# A nanobody at the surface of a ribonuclease P protein

A lysine on one of the target's helices stood out in this site, with the starting nanobody's CDR1 loop gathered around it. The target was the ribonuclease P protein component from Erysipelotrichia. None of the binders described here was made or assayed, and both structures and outcomes were computed.

Target sequence: MKKELRVKTNEEFQKIITCGKCKTSHSFVMCYYPTEKERDRIGISVGKKIGNAVIRNKVKRQVRMMVQQSCNFKTGYDYIFIVRTNYLKFDYQKNKNDLSRLYNSVYNR

Starting nanobody: EVQLVESGGGVVQPGGSLRLSCVASRIPYRIEGTAWYRQTPGNQRDWLATITEDDKLNYADSVKGRFTVSRDNAKNTVYLQMNSLRPEDTALYYCRDPFEDYWGQGTLVTVSS

Modelled complex:
């Protein structure tokens, strides 16, 4: 995922999480907030409960791949995907399907 | 499953103080990051303050200087200290865990003479 398509600062993350709308699935909390930019940006949050730094970096890389495969970046919102602890109970394909369903629930409304 | 539970609400005179508490309904669920909101009837919930899992603090302008968030990890509790309360602070107050999107049922704060 290109850097220009990432939510970058802690302030941007917090604004979307606190002031945006959020939907929850088995493996994710997805928060979204209207964007002023021509293209959507997506951020990924992996909290300390998920595991040590090695585990958190692996999960973040996996979710970046899911986002690349599932998101079109032309919906008018910035998104934060927050990984829930349930993520660890499912394999990659189940989590990817879960992310895709959650993302499409906003895009197709 | 897990719910957050707020407590410490009540009736207080203008200029007074209250301390709200936020705990989890299930042990051993650990509260890491927490946000506080309030709601008046007919309105959406307004964000007030956040403490992140790394203890960084953010406040809405409407409460900055009057409200303070803190955490006691030994008690697995997050607090909202509310000082210099005004009648417009009357609302139902909620805590939220944004990592799981857990909310409490709210605790009522009434500021009146």
């Amino acid at each position: 995922m290109k850097k220009e398509l990432r939510v970058k600062t802690n302030e941007e993350f917090q604004k979307i999480i606190t002031c945006g709308k959020c939907k929850t699935s088995h493996s994710f909390v997805m928060c979204y907030y209207p964007t002023e930019k021509e293209r959507d940006r997506i951020g990924i949050s992996v909290g300390k409960k998920i595991g040590n730094a090695v585990i958190r970096n692996k999960v973040k890389r996996q979710v970046r791949m899911m986002v690349q495969q599932s998101c079109n970046f032309k919906t008018g919102y910035d998104y934060i995907f927050i990984v829930r602890t349930n993520y660890l109970k499912f394999d990659y394909q189940k989590n990817k399907n879960d992310l895709s369903r959650l993302y499409n629930s906003v895009y197709n409304r | 499953e897990v719910q957050l539970v707020e407590s410490g609400g009540g009736v207080v005179q203008p200029g007074g103080s209250l301390r709200l508490s936020c705990v989890a309904s299930r042990i051993p669920y650990r509260i890491e990051g927490t946000a506080w909101y309030r709601q008046t009837p007919g309105n959406q919930r307004d964000w007030l303050a956040t403490i992140t899992e790394d203890d960084k603090l953010n406040y809405a302008d409407s409460v900055k200087g009057r409200f303070t968030v803190s955490r006691d990890n030994a008690k697995n509790t997050v607090y909202l200290q509310m000082n210099s309360l005004r009648p417009e602070d009357t609302a139902l107050y909620y805590c939220r865990d944004p990592f799981e999107d857990y909310w409490g049922q709210g605790t009522l704060v009434t500021v009146s003479s």

Residues are numbered sequentially along each chain, without an antibody numbering scheme. That lysine was target K49. Nearby, CDR2 met target K48, the framework rested against target T18, and CDR3 spanned a surface including target I17, T24, V29, I82 and R84. Each trial edited the current lead, initially the starting nanobody, and was compared with it.

## Trial 1: R96S and Y102L

Predicted binding after the CDR3 edits R96S and Y102L fell sharply. Binder R96 had hydrogen-bonded to the backbone of target I17, while binder Y102 only grazed target R84. The variant could not be placed reliably. Serine may have been too short to replace arginine, though the edits were not separated.

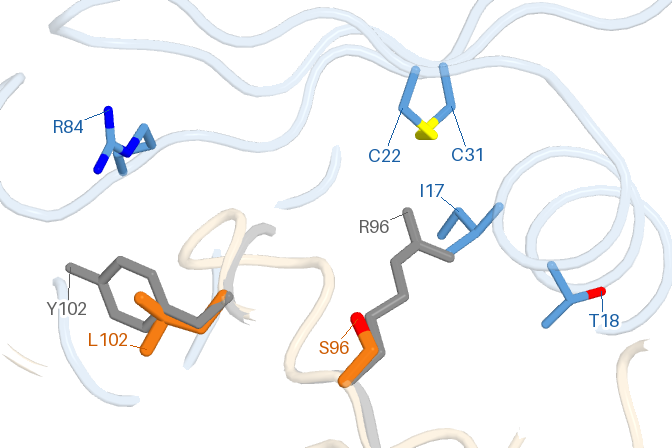
R96S and Y102L overlaid on the earlier pose near target I17 and R84, with old side chains gray, new ones orange and target residues blue. Dashes in these pictures mark polar contacts in a single prediction; some don't hold up in repeat predictions, and the text doesn't count them.

## Trial 2: P98R and D101Y

Taken together, P98R and D101Y in CDR3 appeared to disfavor predicted binding strongly. Binder P98 had rested on target I17, and binder D101 had hydrogen-bonded to target T24 beside V29. No dependable pose emerged. Larger side chains, or the loss of proline's rigidity, may have disturbed the loop.

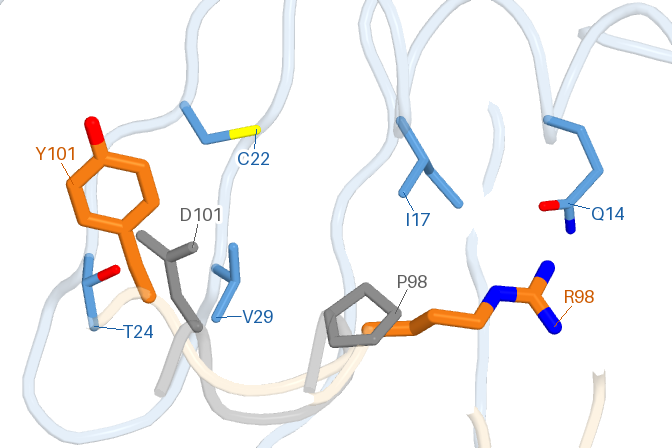
P98R and D101Y overlaid on the earlier pose near target I17, T24 and V29.

## Trial 3: T50Y and F99Y

With T50Y in CDR2 and F99Y in CDR3 applied, predicted binding was enhanced. Binder T50 had scarcely reached target Q14 and T18, whereas tyrosine lay against both, plausibly filling a gap. Binder Y99 kept phenylalanine's contacts with target G47 and I82. Binder W47 also gained contact with target C19, and binder N58 with target Q14. The pair was carried forward in the current lead.

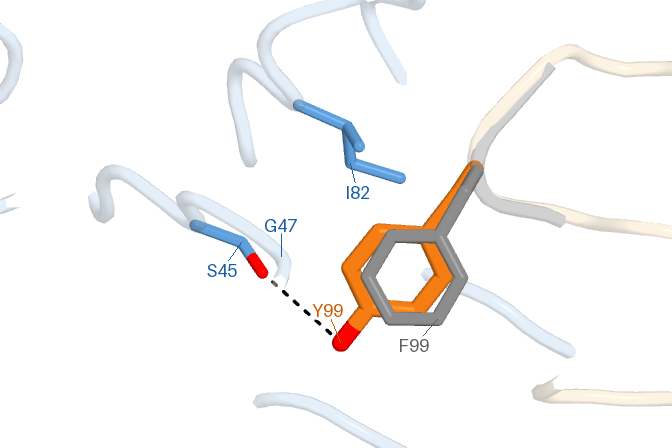
F99Y beside target S45, G47 and I82.

## Trial 4: Y29E

The CDR1 edit Y29E registered a drop in predicted affinity. Binder Y29 had both leaned on target K49 and hydrogen-bonded to it; glutamate formed a salt bridge instead. Binder E32 gained backbone hydrogen bonds to target K48 and K49, but binder E100 lost its hydrogen bond to the side chain of target T85. A ring against lysine's hydrocarbon stem was perhaps worth more than an exposed charge pair.

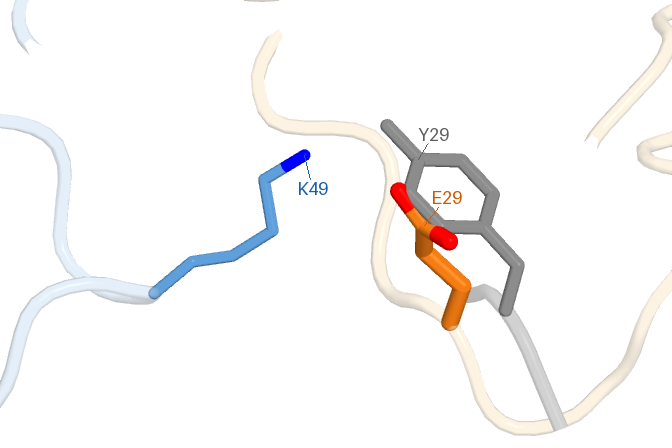
Y29E beside target K49.

## Trial 5: N58F and R96N

The variant with N58F in CDR2 and R96N in CDR3 was predicted to be far less able to bind. Binder F58 touched target N10 and Q14 but gave up asparagine's hydrogen bond to Q14. Binder N96 lost arginine's bond to the target I17 backbone, and binder Y29 lost its bond to target K49. Shortening residue 96 was again a suspect.

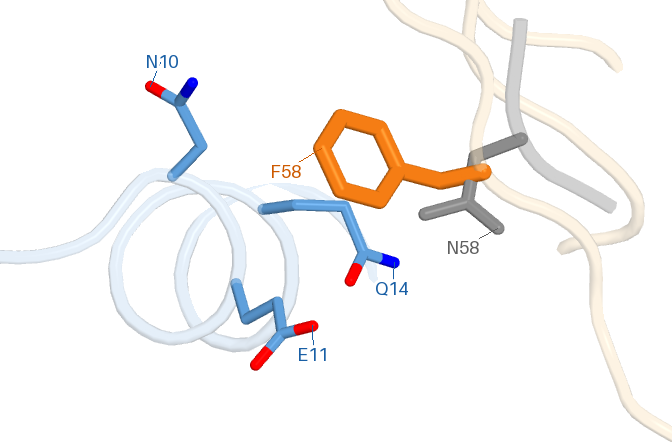
N58F beside target N10, E11 and Q14.

## Trial 6: Y29N and D54G

Binding after Y29N in CDR1 and D54G in CDR2 was predicted to weaken. Neither new residue held a lasting contact, so the ring on target K49 and the salt bridge to target K48 both disappeared. Binder R30 also lost its backbone bond to K49. New bonds from binder E32 to the target backbone evidently did not compensate.

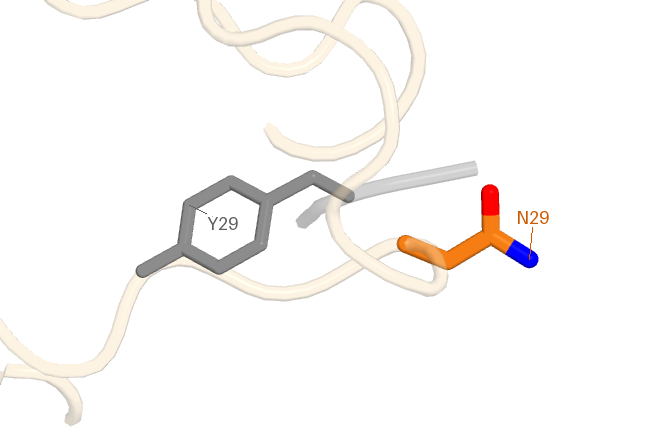
Y29N, with the old binder overlaid on the new pose and no target residue close enough to draw.

## Trial 7: R96F and P98L

As a pair, R96F and P98L in CDR3 weighed heavily against predicted binding. Both original residues had engaged target I17, and the variant had no trustworthy pose. Greater hydrophobicity might seem to suit an isoleucine, but a phenylalanine side chain cannot donate the hydrogen bond that arginine gave to its backbone.

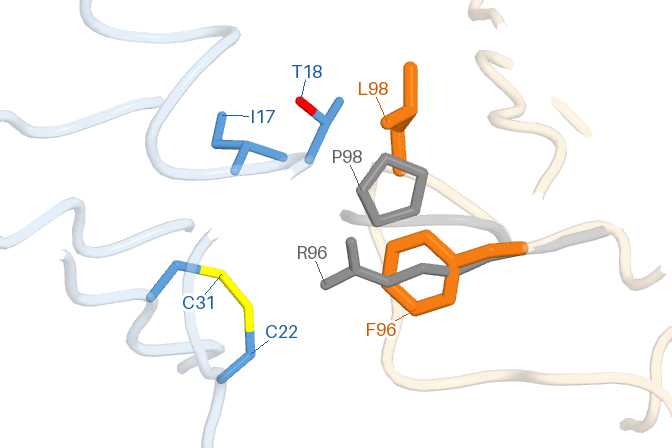
R96F and P98L overlaid on the earlier pose near target I17, T18 and C22.

## Trial 8: E32S

With E32S applied in CDR1, binding was predicted to improve. Binder E32 had pressed against target K49 without forming a salt bridge, and serine merely brushed it. No added contact explained the gain, although relief from crowding or from burying a charge was possible. E32S joined the current lead.

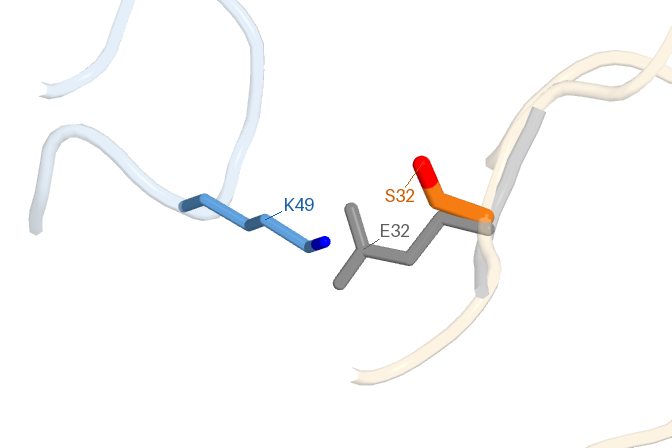
E32S beside target K49.

## Trial 9: S32Q and Y102T

For S32Q in CDR1 with Y102T in CDR3, predicted affinity went down. Binder Q32 restored close contact with target K49, while binder T102 lost tyrosine's faint touch on target R84. Hydrogen bonds from binder Y29 to target K49 and binder E100 to target T85 vanished. This fitted a preference for a small residue at 32, without isolating it.

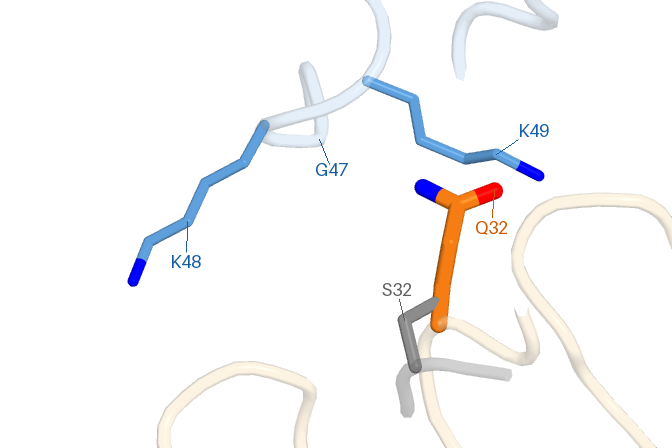
S32Q beside target G47, K48 and K49.

## Trial 10: R30E and S32F

The CDR1 edits R30E and S32F were expected to leave the binder much less able to bind. Binder R30 had bonded to target K49 through its own backbone, with binder S32 just within reach of that lysine. The variant's placement was uncertain, and either charge reversal or added bulk could have been responsible.

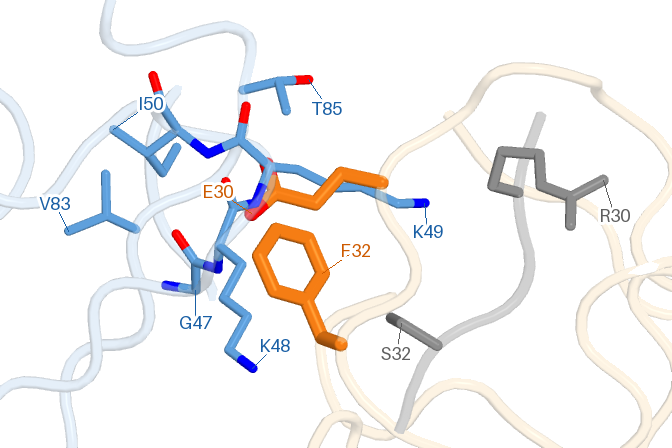
R30E and S32F overlaid on the earlier pose near target G47, K48 and K49.

## Trial 11: Y50F

Predicted binding after Y50F in CDR2 was essentially unchanged. Phenylalanine covered target Q14 and T18 as tyrosine had, suggesting that the hydroxyl was dispensable. Binder S32 gained a hydrogen bond to target K49, and binder Y99 lost contact with target G47. The current lead kept Y50.

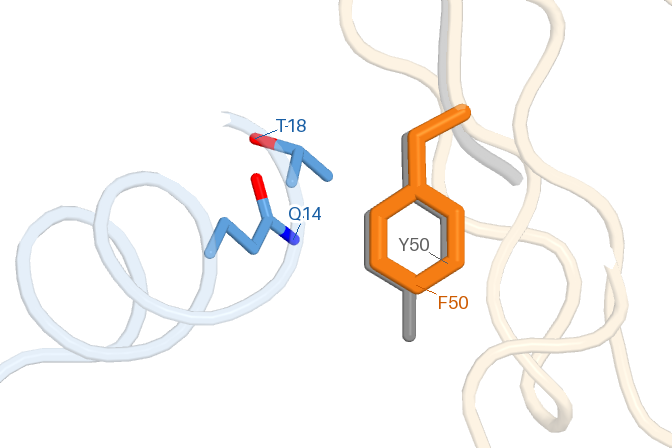
Y50F beside target Q14 and T18.

## Trial 12: R30F and Y99S

Combined, R30F in CDR1 and Y99S in CDR3 strongly disfavored modelled binding. No credible pose remained to compare with binder R30's bond to target K49 or binder Y99's contacts with target G47 and I82. Serine could hardly cover the same surface as a ring, but R30F may also have contributed.

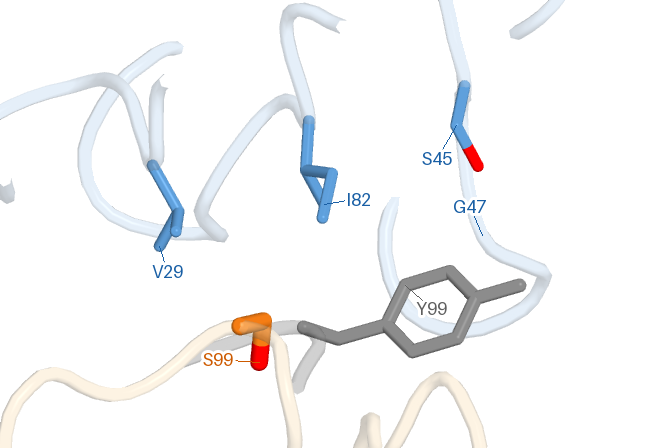
Y99S overlaid on the earlier pose near target S45, G47 and I82.

## Trial 13: Y29W and N58Y

With Y29W in CDR1 and N58Y in CDR2 applied, expected binding strengthened. Binder W29 lay against target K49 and binder Y58 against target Q14, each without its predecessor's hydrogen bond. Binder Y99 gained contact with target S45. Broader aromatic surfaces may have outweighed the lost bonds, and both edits entered the current lead.

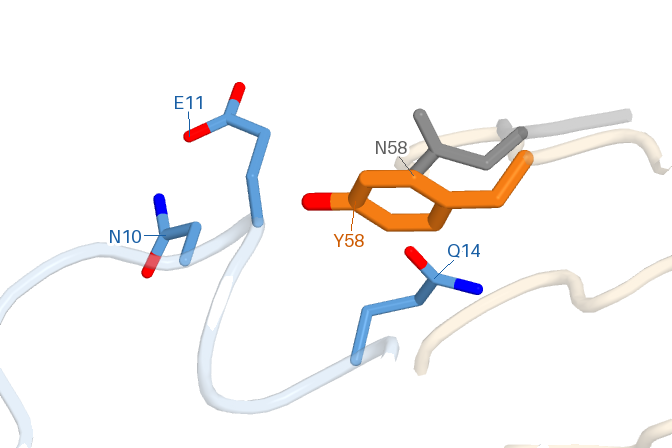
N58Y beside target N10, E11 and Q14.

## Trial 14: R30K and S32K

The CDR1 pair R30K and S32K registered a steep fall in predicted affinity. Binder R30 and S32 had both adjoined target K49, and the variant gave no reliable pose. R30K preserved charge, whereas S32K put a long, positive side chain near the target lysine, making repulsion or crowding a plausible cause.

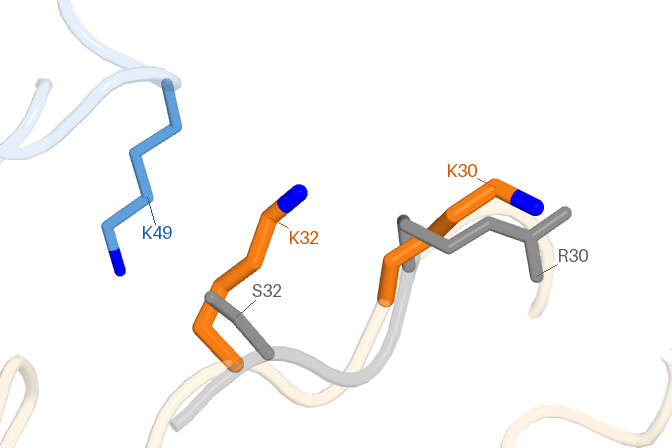
R30K and S32K beside target K49.

## Trial 15: W29Y and D101N

The variant with W29Y in CDR1 and D101N in CDR3 was predicted to bind about as well. Binder Y29 traded tryptophan's packing for a hydrogen bond to target K49. Binder N101 kept the hydrogen bond to target T24 and the contact with target V29, so charge there seemed unnecessary. Binder Y99 lost hold of target S45. Neither edit was retained.

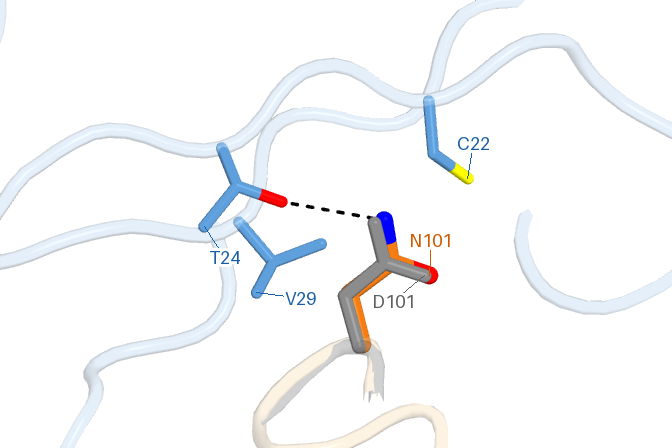
D101N beside target C22, T24 and V29.

## Trial 16: Y99H

Binding after Y99H in CDR3 was computed to stay about level. Histidine kept contact with target I82 but lost tyrosine's contacts with target S45 and G47, including a hydrogen bond to S45. A ring against I82 therefore seemed sufficient. The current lead kept Y99.

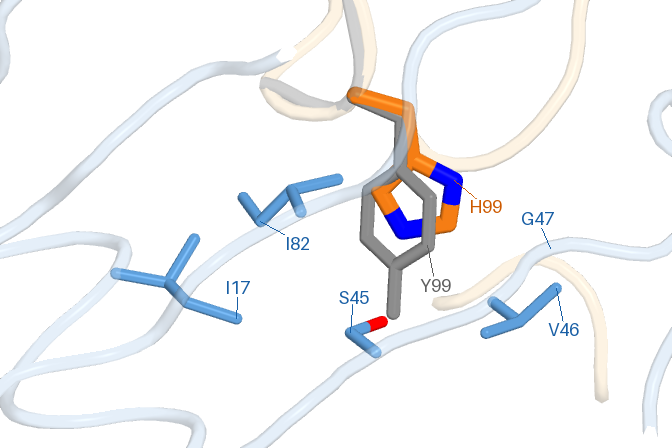
Y99H beside target S45, G47 and I82.

## Trial 17: W29D and D101Y

Together, W29D in CDR1 and D101Y in CDR3 were strongly unfavorable to predicted binding. Binder D29 failed to engage target K49 despite its opposite charge. Binder Y101 spread across target C22, T24 and V29 but lost the hydrogen bond to T24. Either loss could have mattered.

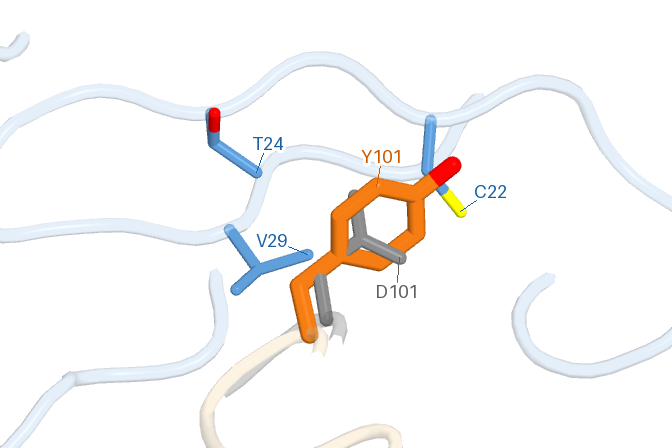
D101Y beside target C22, T24 and V29.

## Trial 18: E53V and D54S

With E53V and D54S applied in CDR2, predicted binding was greatly reduced. Binder E53 had hydrogen-bonded to the backbone of target K48, and binder D54 had formed a salt bridge with that lysine. The nanobody adopted a different pose, with V53 grazing target E11 and S54 hydrogen-bonding to it. The acidic pair had probably helped orient the binder.

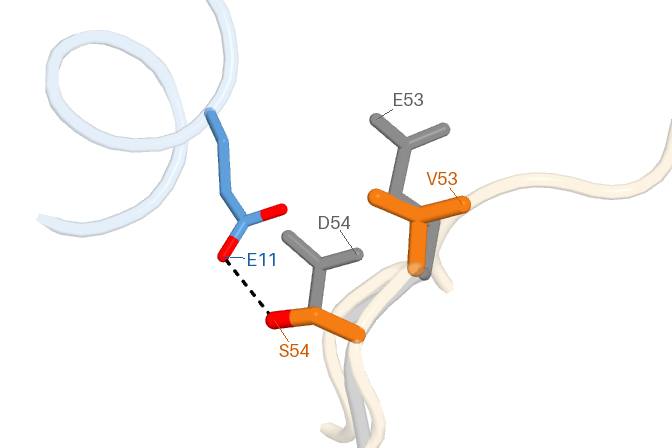
E53V and D54S near target E11, with the old binder overlaid on the new pose.

## Trial 19: Y58F and Y99F

For Y58F in CDR2 with Y99F in CDR3, predicted affinity was roughly flat. Binder F58 touched target N10 and E11 as well as Q14. Binder F99 still covered target S45, G47 and I82, without the hydrogen bond to S45. Both hydroxyls appeared optional, and the current lead stood.

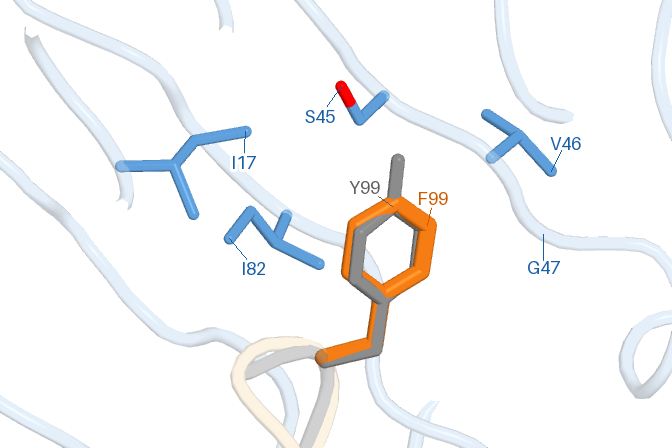
Y99F beside target S45, G47 and I82.

## The resulting design

The best design overall came from trial 13 and carried Y29W, E32S, T50Y, N58Y and F99Y. It was predicted to bind far better than the start, with a confidently modelled interface.

Final nanobody: EVQLVESGGGVVQPGGSLRLSCVASRIPWRISGTAWYRQTPGNQRDWLAYITEDDKLYYADSVKGRFTVSRDNAKNTVYLQMNSLRPEDTALYYCRDPYEDYWGQGTLVTVSS

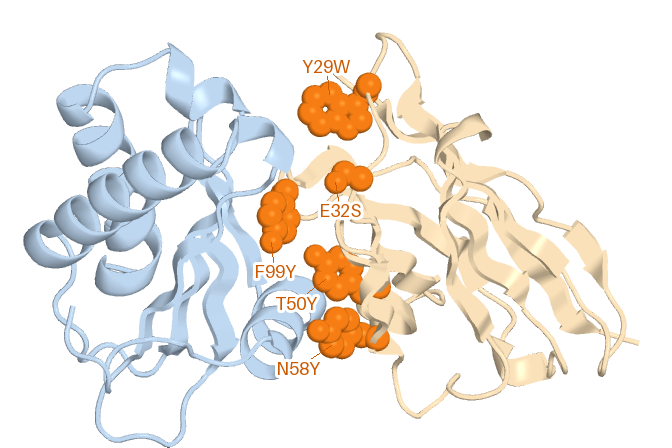
The final complex, with the target pale blue, the binder pale orange and side chains that differ from the start shown as orange spheres.

## What this target wants from a binder

The predictions favored rings at binder position 29 against target K49, positions 50 and 58 along the target helix bearing Q14 and T18, and position 99 against target I82. Several ring types served comparably. Binder position 32 did best with a small serine.

They also favored keeping the polar anchors: binder E53 and D54 at target K48, R96 at the target I17 backbone, and a compact hydrogen-bonding residue at 101 for target T24. Binder R30 and P98 seemed worth preserving, although all these positions were edited only in pairs. Binder E100 at target R84 and T85, and framework Y37 and W47 around target T18, supported the modelled interface but were never varied.

The predictions argued against an acid in place of the ring at binder position 29, long or bulky residues at 32, and trading the hydrogen bonds at 96 or 101 for hydrophobic bulk.